The target is the archaeal stress response translation initiation inhibitor YciH: MEMRRFGKPTTVVEGLKMSERDLHELARKMKKGLAAGGTVKDGIILLQGDHRENAAKILVESGFSQGSIEIL

The starting binder is a nanobody: EVQLVESGGGLVQAGGSLRLFCAASGFSISDYHMAWLRQAPGKRREWVAYISTGGFTLYADSVRDRFTISRDNAKNTVSLQMNSLKPEDTAIYFCAARGKRPGINVFLLDYYDHWGQGTQVTVSS

Here is the predicted structure of the unmutated complex.
Amino acid sequence: MEMRRFGKPTTVVEGLKMSERDLHELARKMKKGLAAGGTVKDGIILLQGDHRENAAKILVESGFSQGSIEIL
Amino acid sequence: EVQLVESGGGLVQAGGSLRLFCAASGFSISDYHMAWLRQAPGKRREWVAYISTGGFTLYADSVRDRFTISRDNAKNTVSLQMNSLKPEDTAIYFCAARGKRPGINVFLLDYYDHWGQGTQVTVSS
Repeated sequence: MEMRRFGKPTTVVEGLKMSERDLHELARKMKKGLAAGGTVKDGIILLQGDHRENAAKILVESGFSQGSIEIL
Repeated sequence: EVQLVESGGGLVQAGGSLRLFCAASGFSISDYHMAWLRQAPGKRREWVAYISTGGFTLYADSVRDRFTISRDNAKNTVSLQMNSLKPEDTAIYFCAARGKRPGINVFLLDYYDHWGQGTQVTVSS
């Protein structure tokens, strides 16, 4: 199967083990830094657009080990 | 062998309802996020509905309040209840699964490890 990607993708950040307050603050930082819409639901950050690489950079800047982050 | 097999597709008049089923074999869906995607002829495959391992659901705006995704881990099945169907819903519908991974994962919402063969839904006016 060959899948052609047109339109807006959605970036998912999953597996963060932090308080709900800290998670919302991180999401706010990502939305601002990426100029992207987004939300937090059930411990998952959702960002409008393909921001996989830049979201990972923000995680590293926020203190997460690069080795703990998998970009898929 | 890992398999996802969709069923329940068919021809229905606009305004009608269909219920799709996805049966998994070779693995337990309890450890997997599950989703339905669809592809109309000549168009890209688009994400429709998602249900996490814990039962959290997400829907595309085009189907919100009309479609309901459900999982039954004991029966190893996922279903999609489709109500108030429109001709625009005509597509091949695919069941897909993504395994839960340790650590922090960054990916696109349409990324999945396993896919079914699809079932055709045709909505006539």

All structures and binding outcomes here come from computation, not measurement. Residues are numbered sequentially along each chain, not by an antibody scheme.

The nanobody's CDR3 loop lies between two target strands, making backbone hydrogen bonds to Thr10, Val12 and Glu14 on one side and to the stretch from Ser68 to Leu72 on the other. Along this loop, Ile104 and Val106 reach toward hydrophobic target residues, Phe107 and Leu109 cover the target's Val12, and Leu108 rests against its Pro9, Asp50 and Arg52. CDR2 meets a neighbouring patch around the target's Lys41, Asp42 and Leu46. Each step below alters the working design, meaning the best one so far.

The first step is Val106→Gln, and the modelled interaction gets much weaker. Valine sits against the target's Val13 and Arg52 while its backbone bonds to Glu70 and Leu72. The variant has no reliable predicted placement, but a longer, polar side chain probably fits poorly beside Val13.

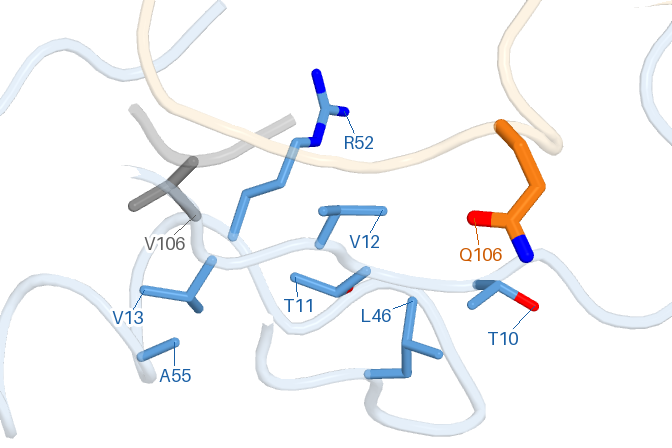
Val106→Gln is overlaid on the earlier pose, with the old side chain gray, the new one orange, and target residues including Val13 and Arg52 blue. Only one of the repeated predictions is pictured each time, with dashes for its possible hydrogen bonds; only those that persist from model to model count as bonds in the text.

With Leu58→Phe/Ile104→Asn/Leu108→His, the modelled interaction is also far weaker. Leu58 in CDR2 touches the target's Leu46, Ile104 nestles among its Leu16, Phe64 and Ile69, and Leu108 lies beside its Pro9. Making both CDR3 side chains more polar could undo their packing, though without a dependable structure or separate tests, no one change can be blamed.

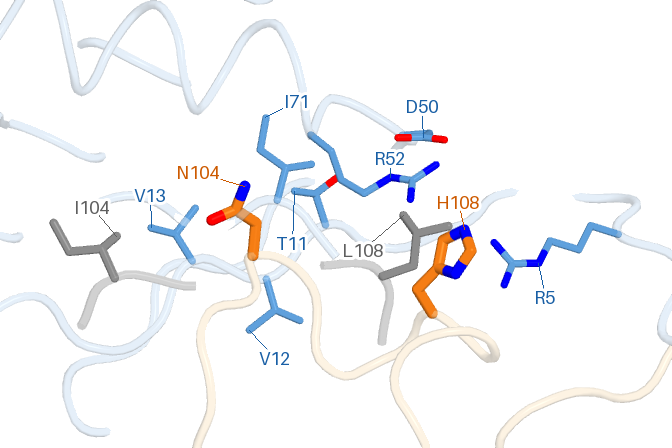
Ile104→Asn and Leu108→His are laid onto the earlier pose near the target's Val13, Asp50 and Arg52.

Val106→Asp weakens the modelled interaction sharply. Aspartate is close to valine in size, yet the binder again finds no settled position. The likely cost is stripping water from a charged group to place it against the target's Val13. Alongside the glutamine result, this suggests that polarity is the trouble.

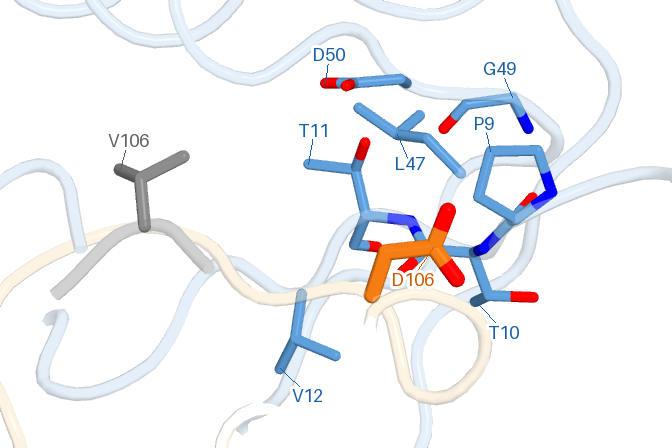
Val106→Asp appears on the earlier pose with the target's Thr10, Thr11 and Val12.

Phe107→Leu makes the modelled interaction stronger and enters the working design. Leucine touches the same target residues as the ring did, Val12, Glu14 and Leu72, and keeps the backbone bond to Val12. Elsewhere, the binder's Glu46 gains a hydrogen bond to the backbone of the target's Gly7. An aromatic ring seems unnecessary here, but the unchanged local contacts do not explain the gain.

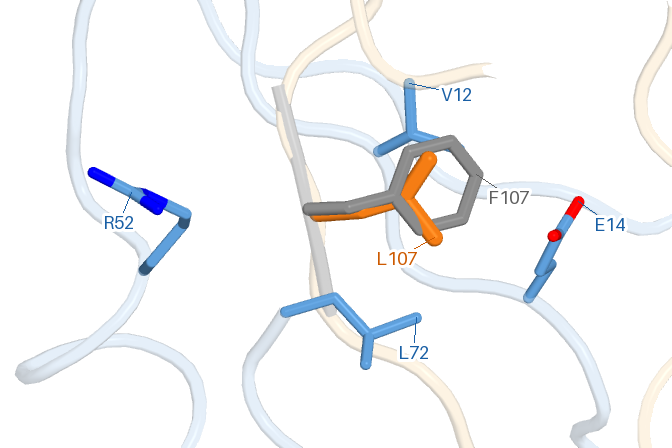
Phe107→Leu is shown among the target's Val12, Glu14, Arg52 and Leu72.

After Leu108→Gly, the modelled interaction is weaker. Glycine has no side chain to lay against the target's Pro9, Asp50 and Arg52, and makes no lasting contact. The binder shifts, its Leu107 leaves the target's Glu14, and its Glu46 loses the bond to Gly7. Lost packing and a more flexible backbone may both loosen the loop.

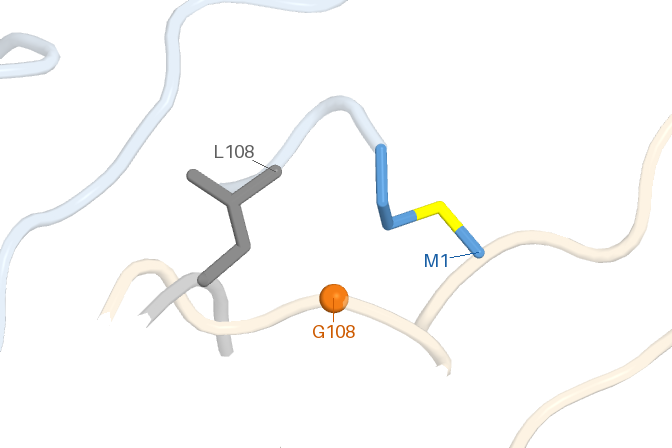
Leu108→Gly is shown with the old binder laid onto the new pose, along with the target's Met1.

Leu108→Arg gives a much weaker modelled interaction. No trustworthy complex emerges, so the old contacts are the only guide. Arginine might in principle pair with the target's Asp50, but it would also bring a long, positively charged side chain up against Arg52, where leucine packs without any charge.

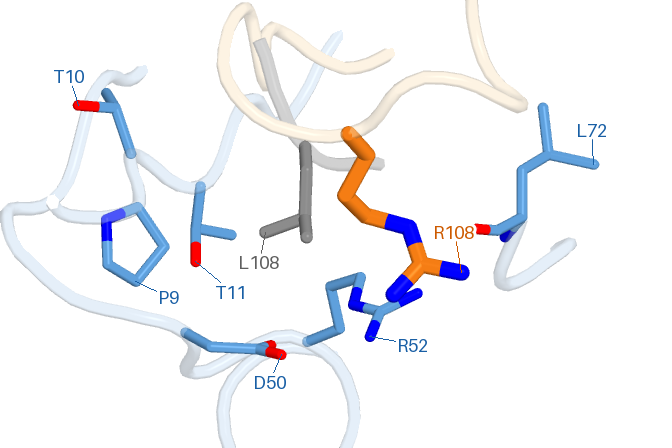
Leu108→Arg is superimposed on the earlier pose beside the target's Pro9, Asp50 and Arg52.

The next step combines Thr53→Arg/Arg98→Gly/Leu108→Pro, and the modelled interaction gets far weaker. Thr53 has no consistent target partner, but Arg98 forms a salt bridge with the target's Glu14, which glycine cannot make. Proline replaces Leu108's packing side chain and may distort the strand-like backbone of CDR3. The variant's placement is uncertain, and these effects cannot be separated.

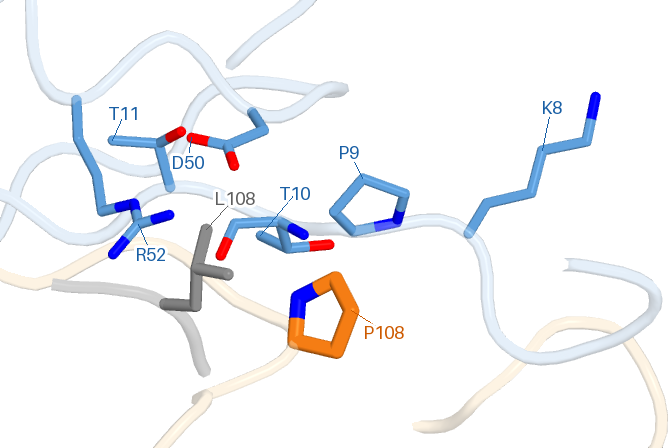
Leu108→Pro is drawn on the earlier pose with the target's Pro9, Thr10, Asp50 and Arg52.

Leu108→Glu likewise leaves the modelled interaction much weaker, with no clear binding arrangement. A negative charge could attract the target's Arg52, but would sit near Asp50 as well. Since both charges fare badly, this spot appears to prefer a neutral side chain that lies against the charged pair.

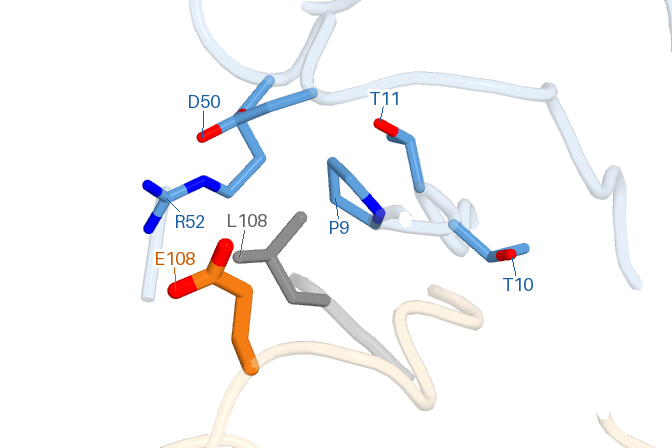
Leu108→Glu is overlaid on the earlier pose near the target's Pro9, Asp50 and Arg52.

Tyr111→Trp leaves the modelled interaction about the same, so tyrosine stays. Either ring rests on the target's Leu72, and the larger one reaches no new partner. The binder's Arg101 gains a salt bridge to the target's Glu70 while its Glu46 loses the bond to Gly7, with no net benefit.

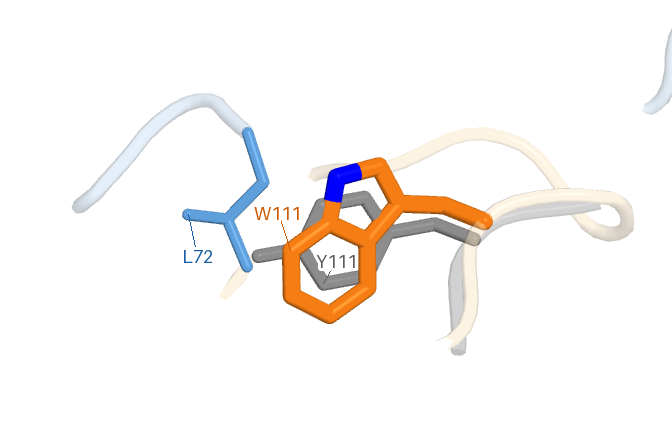
Tyr111→Trp is shown next to the target's Leu72.

With Leu107→Thr, the modelled interaction holds steady, and the working design keeps leucine. Threonine preserves the backbone bond to the target's Val12 and the packing against Val12 and Leu72, but no longer reaches Glu14. This position evidently tolerates a smaller, partly polar residue. The binder's Glu46 bond disappears again at no apparent cost, which suggests that it contributes little.

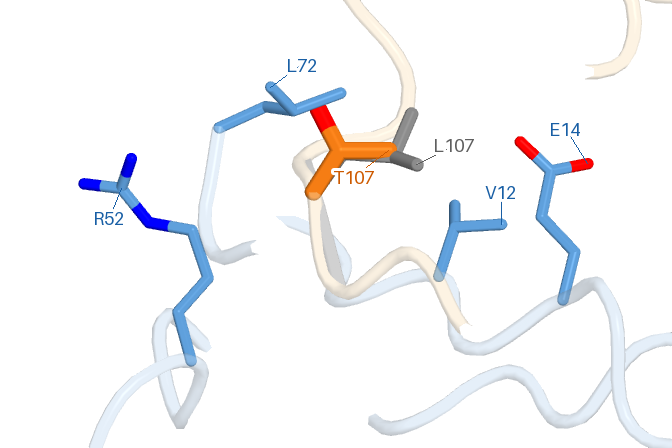
Leu107→Thr is shown with the target's Val12, Glu14, Arg52 and Leu72.

Arg98→Leu weakens the modelled interaction greatly. At the base of CDR3, arginine pairs with the target's Glu14, and leucine offers neither its charge nor its hydrogen bonds. That loss may matter, or arginine may help hold the loop in shape. The predicted complex is too uncertain to tell these possibilities apart.

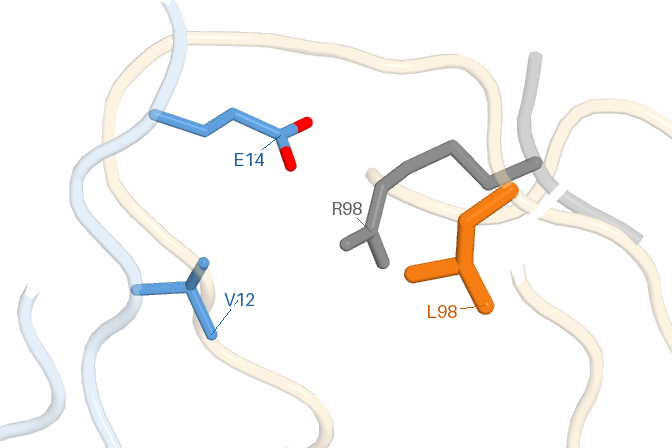
Arg98→Leu is laid onto the earlier pose beside the target's Val12 and Glu14.

Over in CDR2, Tyr50→Trp makes no real difference to the modelled interaction and is not kept. Tyrosine only grazes the target's Ile44, whereas tryptophan settles against it, and the binder's Glu46 bond drops out. There seems to be room for a larger ring, but closer contact does not automatically improve a design.

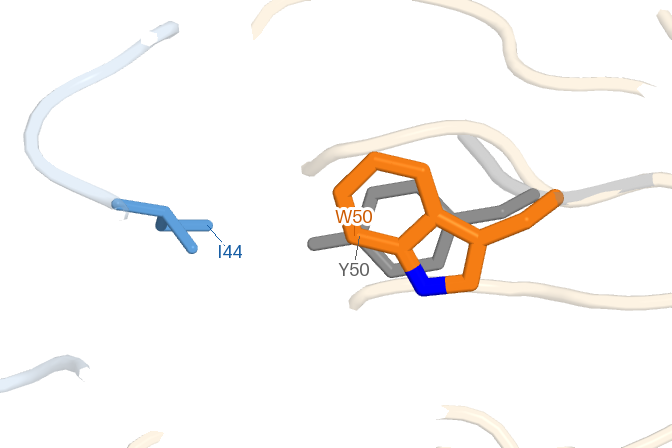
Tyr50→Trp is shown beside the target's Ile44.

Ile104→His makes the modelled interaction far weaker, and the binder can no longer be placed with confidence. Isoleucine fits among the target's Leu16, Phe64 and Ile69 while its backbone bonds to Ser68 and Glu70. A flat, polar imidazole is probably a poor match for that hydrophobic cluster, and could disturb the backbone pairing too.

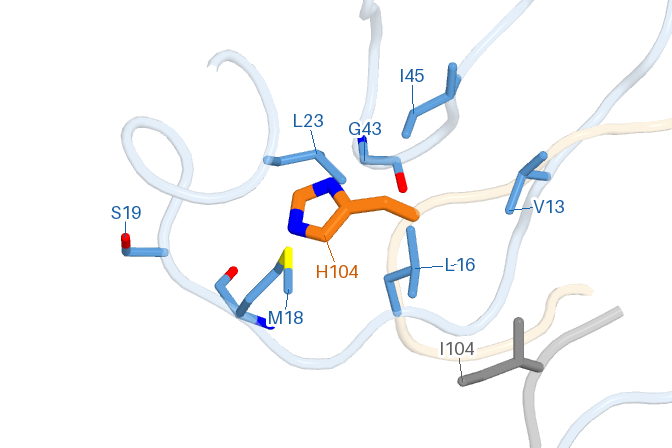
Ile104→His appears on the earlier pose with the target's Val13, Leu16, Met18 and Leu23.

For Gly54→Tyr/Leu108→Asp/Leu109→Tyr, the result is a much weaker modelled interaction with no dependable structure. Gly54 has no regular contact to lose, while Leu109 lies over the target's Thr10 and Val12, where tyrosine would add bulk. Aspartate at 108 puts a negative charge near the target's Asp50. The glutamate result makes it a plausible culprit, though the other changes may contribute.

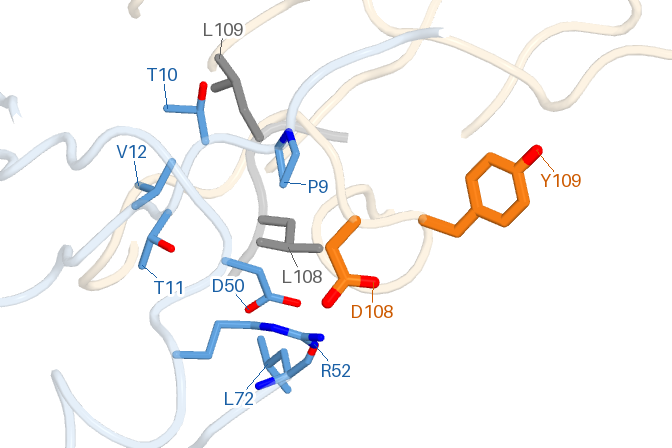
Leu108→Asp and Leu109→Tyr are overlaid on the earlier pose with the target's Thr10, Val12, Asp50 and Arg52.

Asn105→Val leaves the modelled interaction essentially unchanged, and asparagine remains. Both residues bond through their backbone to the target's Glu14 and touch Leu72. The binder loses its Glu46 bond and Leu107's contact with Glu14. Position 105 seems to work mainly through its backbone, which would explain why such different side chains serve equally well.

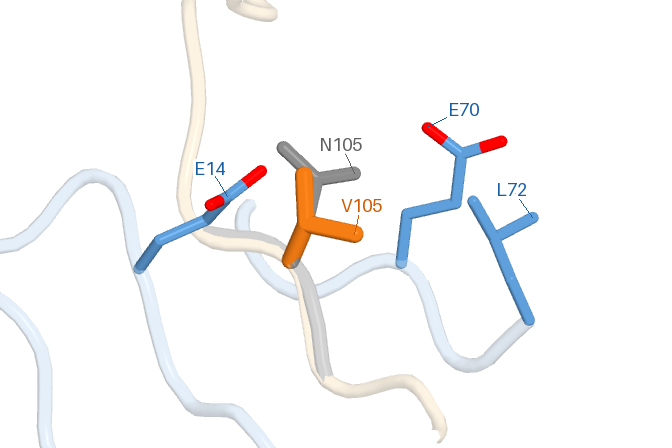
Asn105→Val is shown with the target's Glu14, Glu70 and Leu72.

With Phe56→Ala/Val106→Ile/Leu107→Phe, the modelled interaction gets stronger, and all three changes are carried forward. Ile106 keeps valine's backbone bonds and its contacts with the target's Val13 and Arg52, while trading Ile71 for Ala56 and Ile69. Ala56 stays on the target's Asp42 and touches Ile44 in place of Lys41. The restored Phe107 covers the target's Val12 and Leu72 but not Glu14.

The interface adjusts elsewhere as well. The binder's Arg44 meets the target's Phe6, and its Leu58 reaches Ile44. Its Arg98 gives up the Glu14 salt bridge and rests on Leu72, which Tyr111 leaves, so that bridge alone may not explain the earlier sensitivity at 98. Fuller hydrophobic packing by Ile106 is an appealing reason for the gain, but this step does not isolate it.

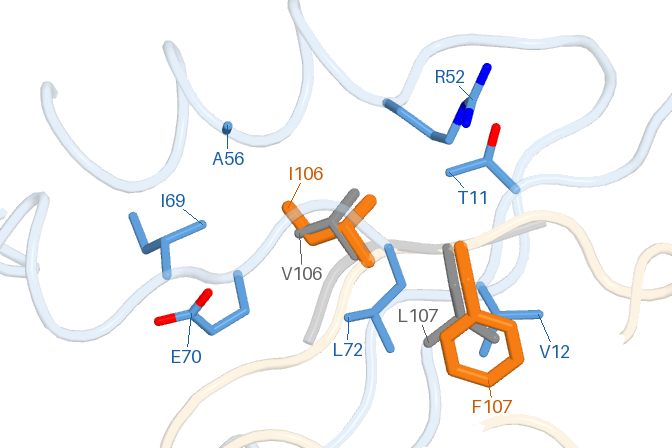
Val106→Ile and Leu107→Phe are shown among the target's Val12, Arg52, Ala56, Ile69 and Leu72.

His33→Ser, in CDR1, strengthens the modelled interaction and joins the working design. By now histidine only brushes the target's Glu14, and serine does the same. The binder's Phe107 regains contact with Glu14, while its Tyr50 and Ala56 come away from the target's Ile44. A smaller residue may give its neighbours room around Glu14, although the contacts at 33 itself offer no explanation.

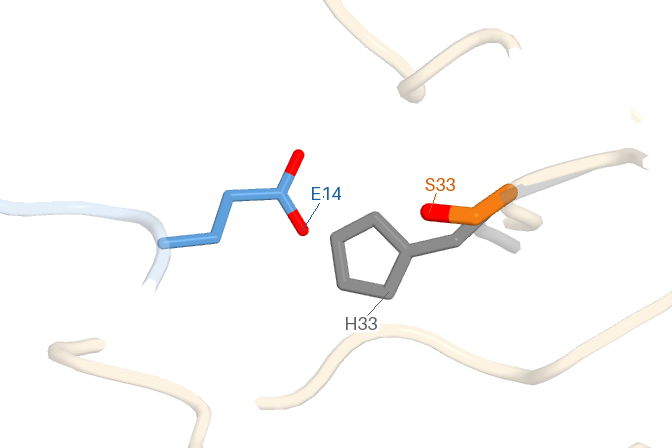
His33→Ser is shown beside the target's Glu14.

The best design overall differs from the start by His33→Ser/Phe56→Ala/Val106→Ile, with a confidently predicted interface and a much stronger modelled interaction. Its sequence is: EVQLVESGGGLVQAGGSLRLFCAASGFSISDYSMAWLRQAPGKRREWVAYISTGGATLYADSVRDRFTISRDNAKNTVSLQMNSLKPEDTAIYFCAARGKRPGINIFLLDYYDHWGQGTQVTVSS

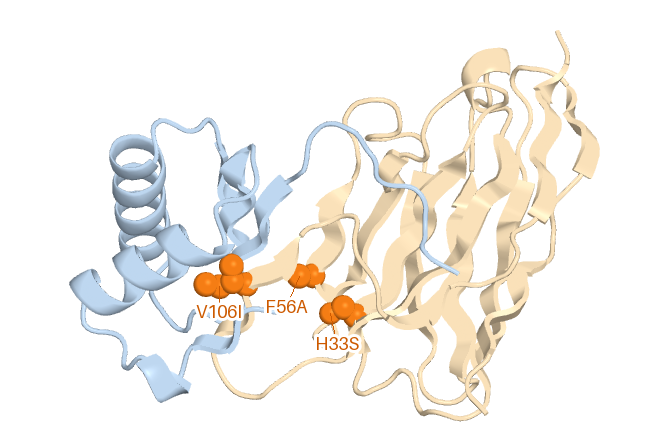
The whole final complex shows the target in pale blue, the binder in pale orange, and the side chains that differ from the start as orange spheres.

Against this target, the predictions favor a CDR3 whose residues 104 to 109 pair through their backbone with both target strands. Three hydrophobic side chains appear to carry that arrangement: isoleucine at 104 for the target's Leu16, Leu59, Phe64 and Ile69, isoleucine or valine at 106 beside its Val13, and leucine at 108 against its Asp50 and Arg52. Arginine is also favored at binder position 98. Leu109 covers the target's Thr10 and Val12, though it is never changed alone.

The binder has more freedom elsewhere. Position 105 accepts asparagine or valine, 107 accepts phenylalanine, leucine or threonine, and 50 and 111 gain nothing from a larger ring. Serine is preferred to histidine at 33, and alanine is sufficient at 56 in the combination tried. The changes to avoid, by these predictions, are polar or charged residues at 104, 106 and 108, removing the side chain at 108, and giving up Arg98.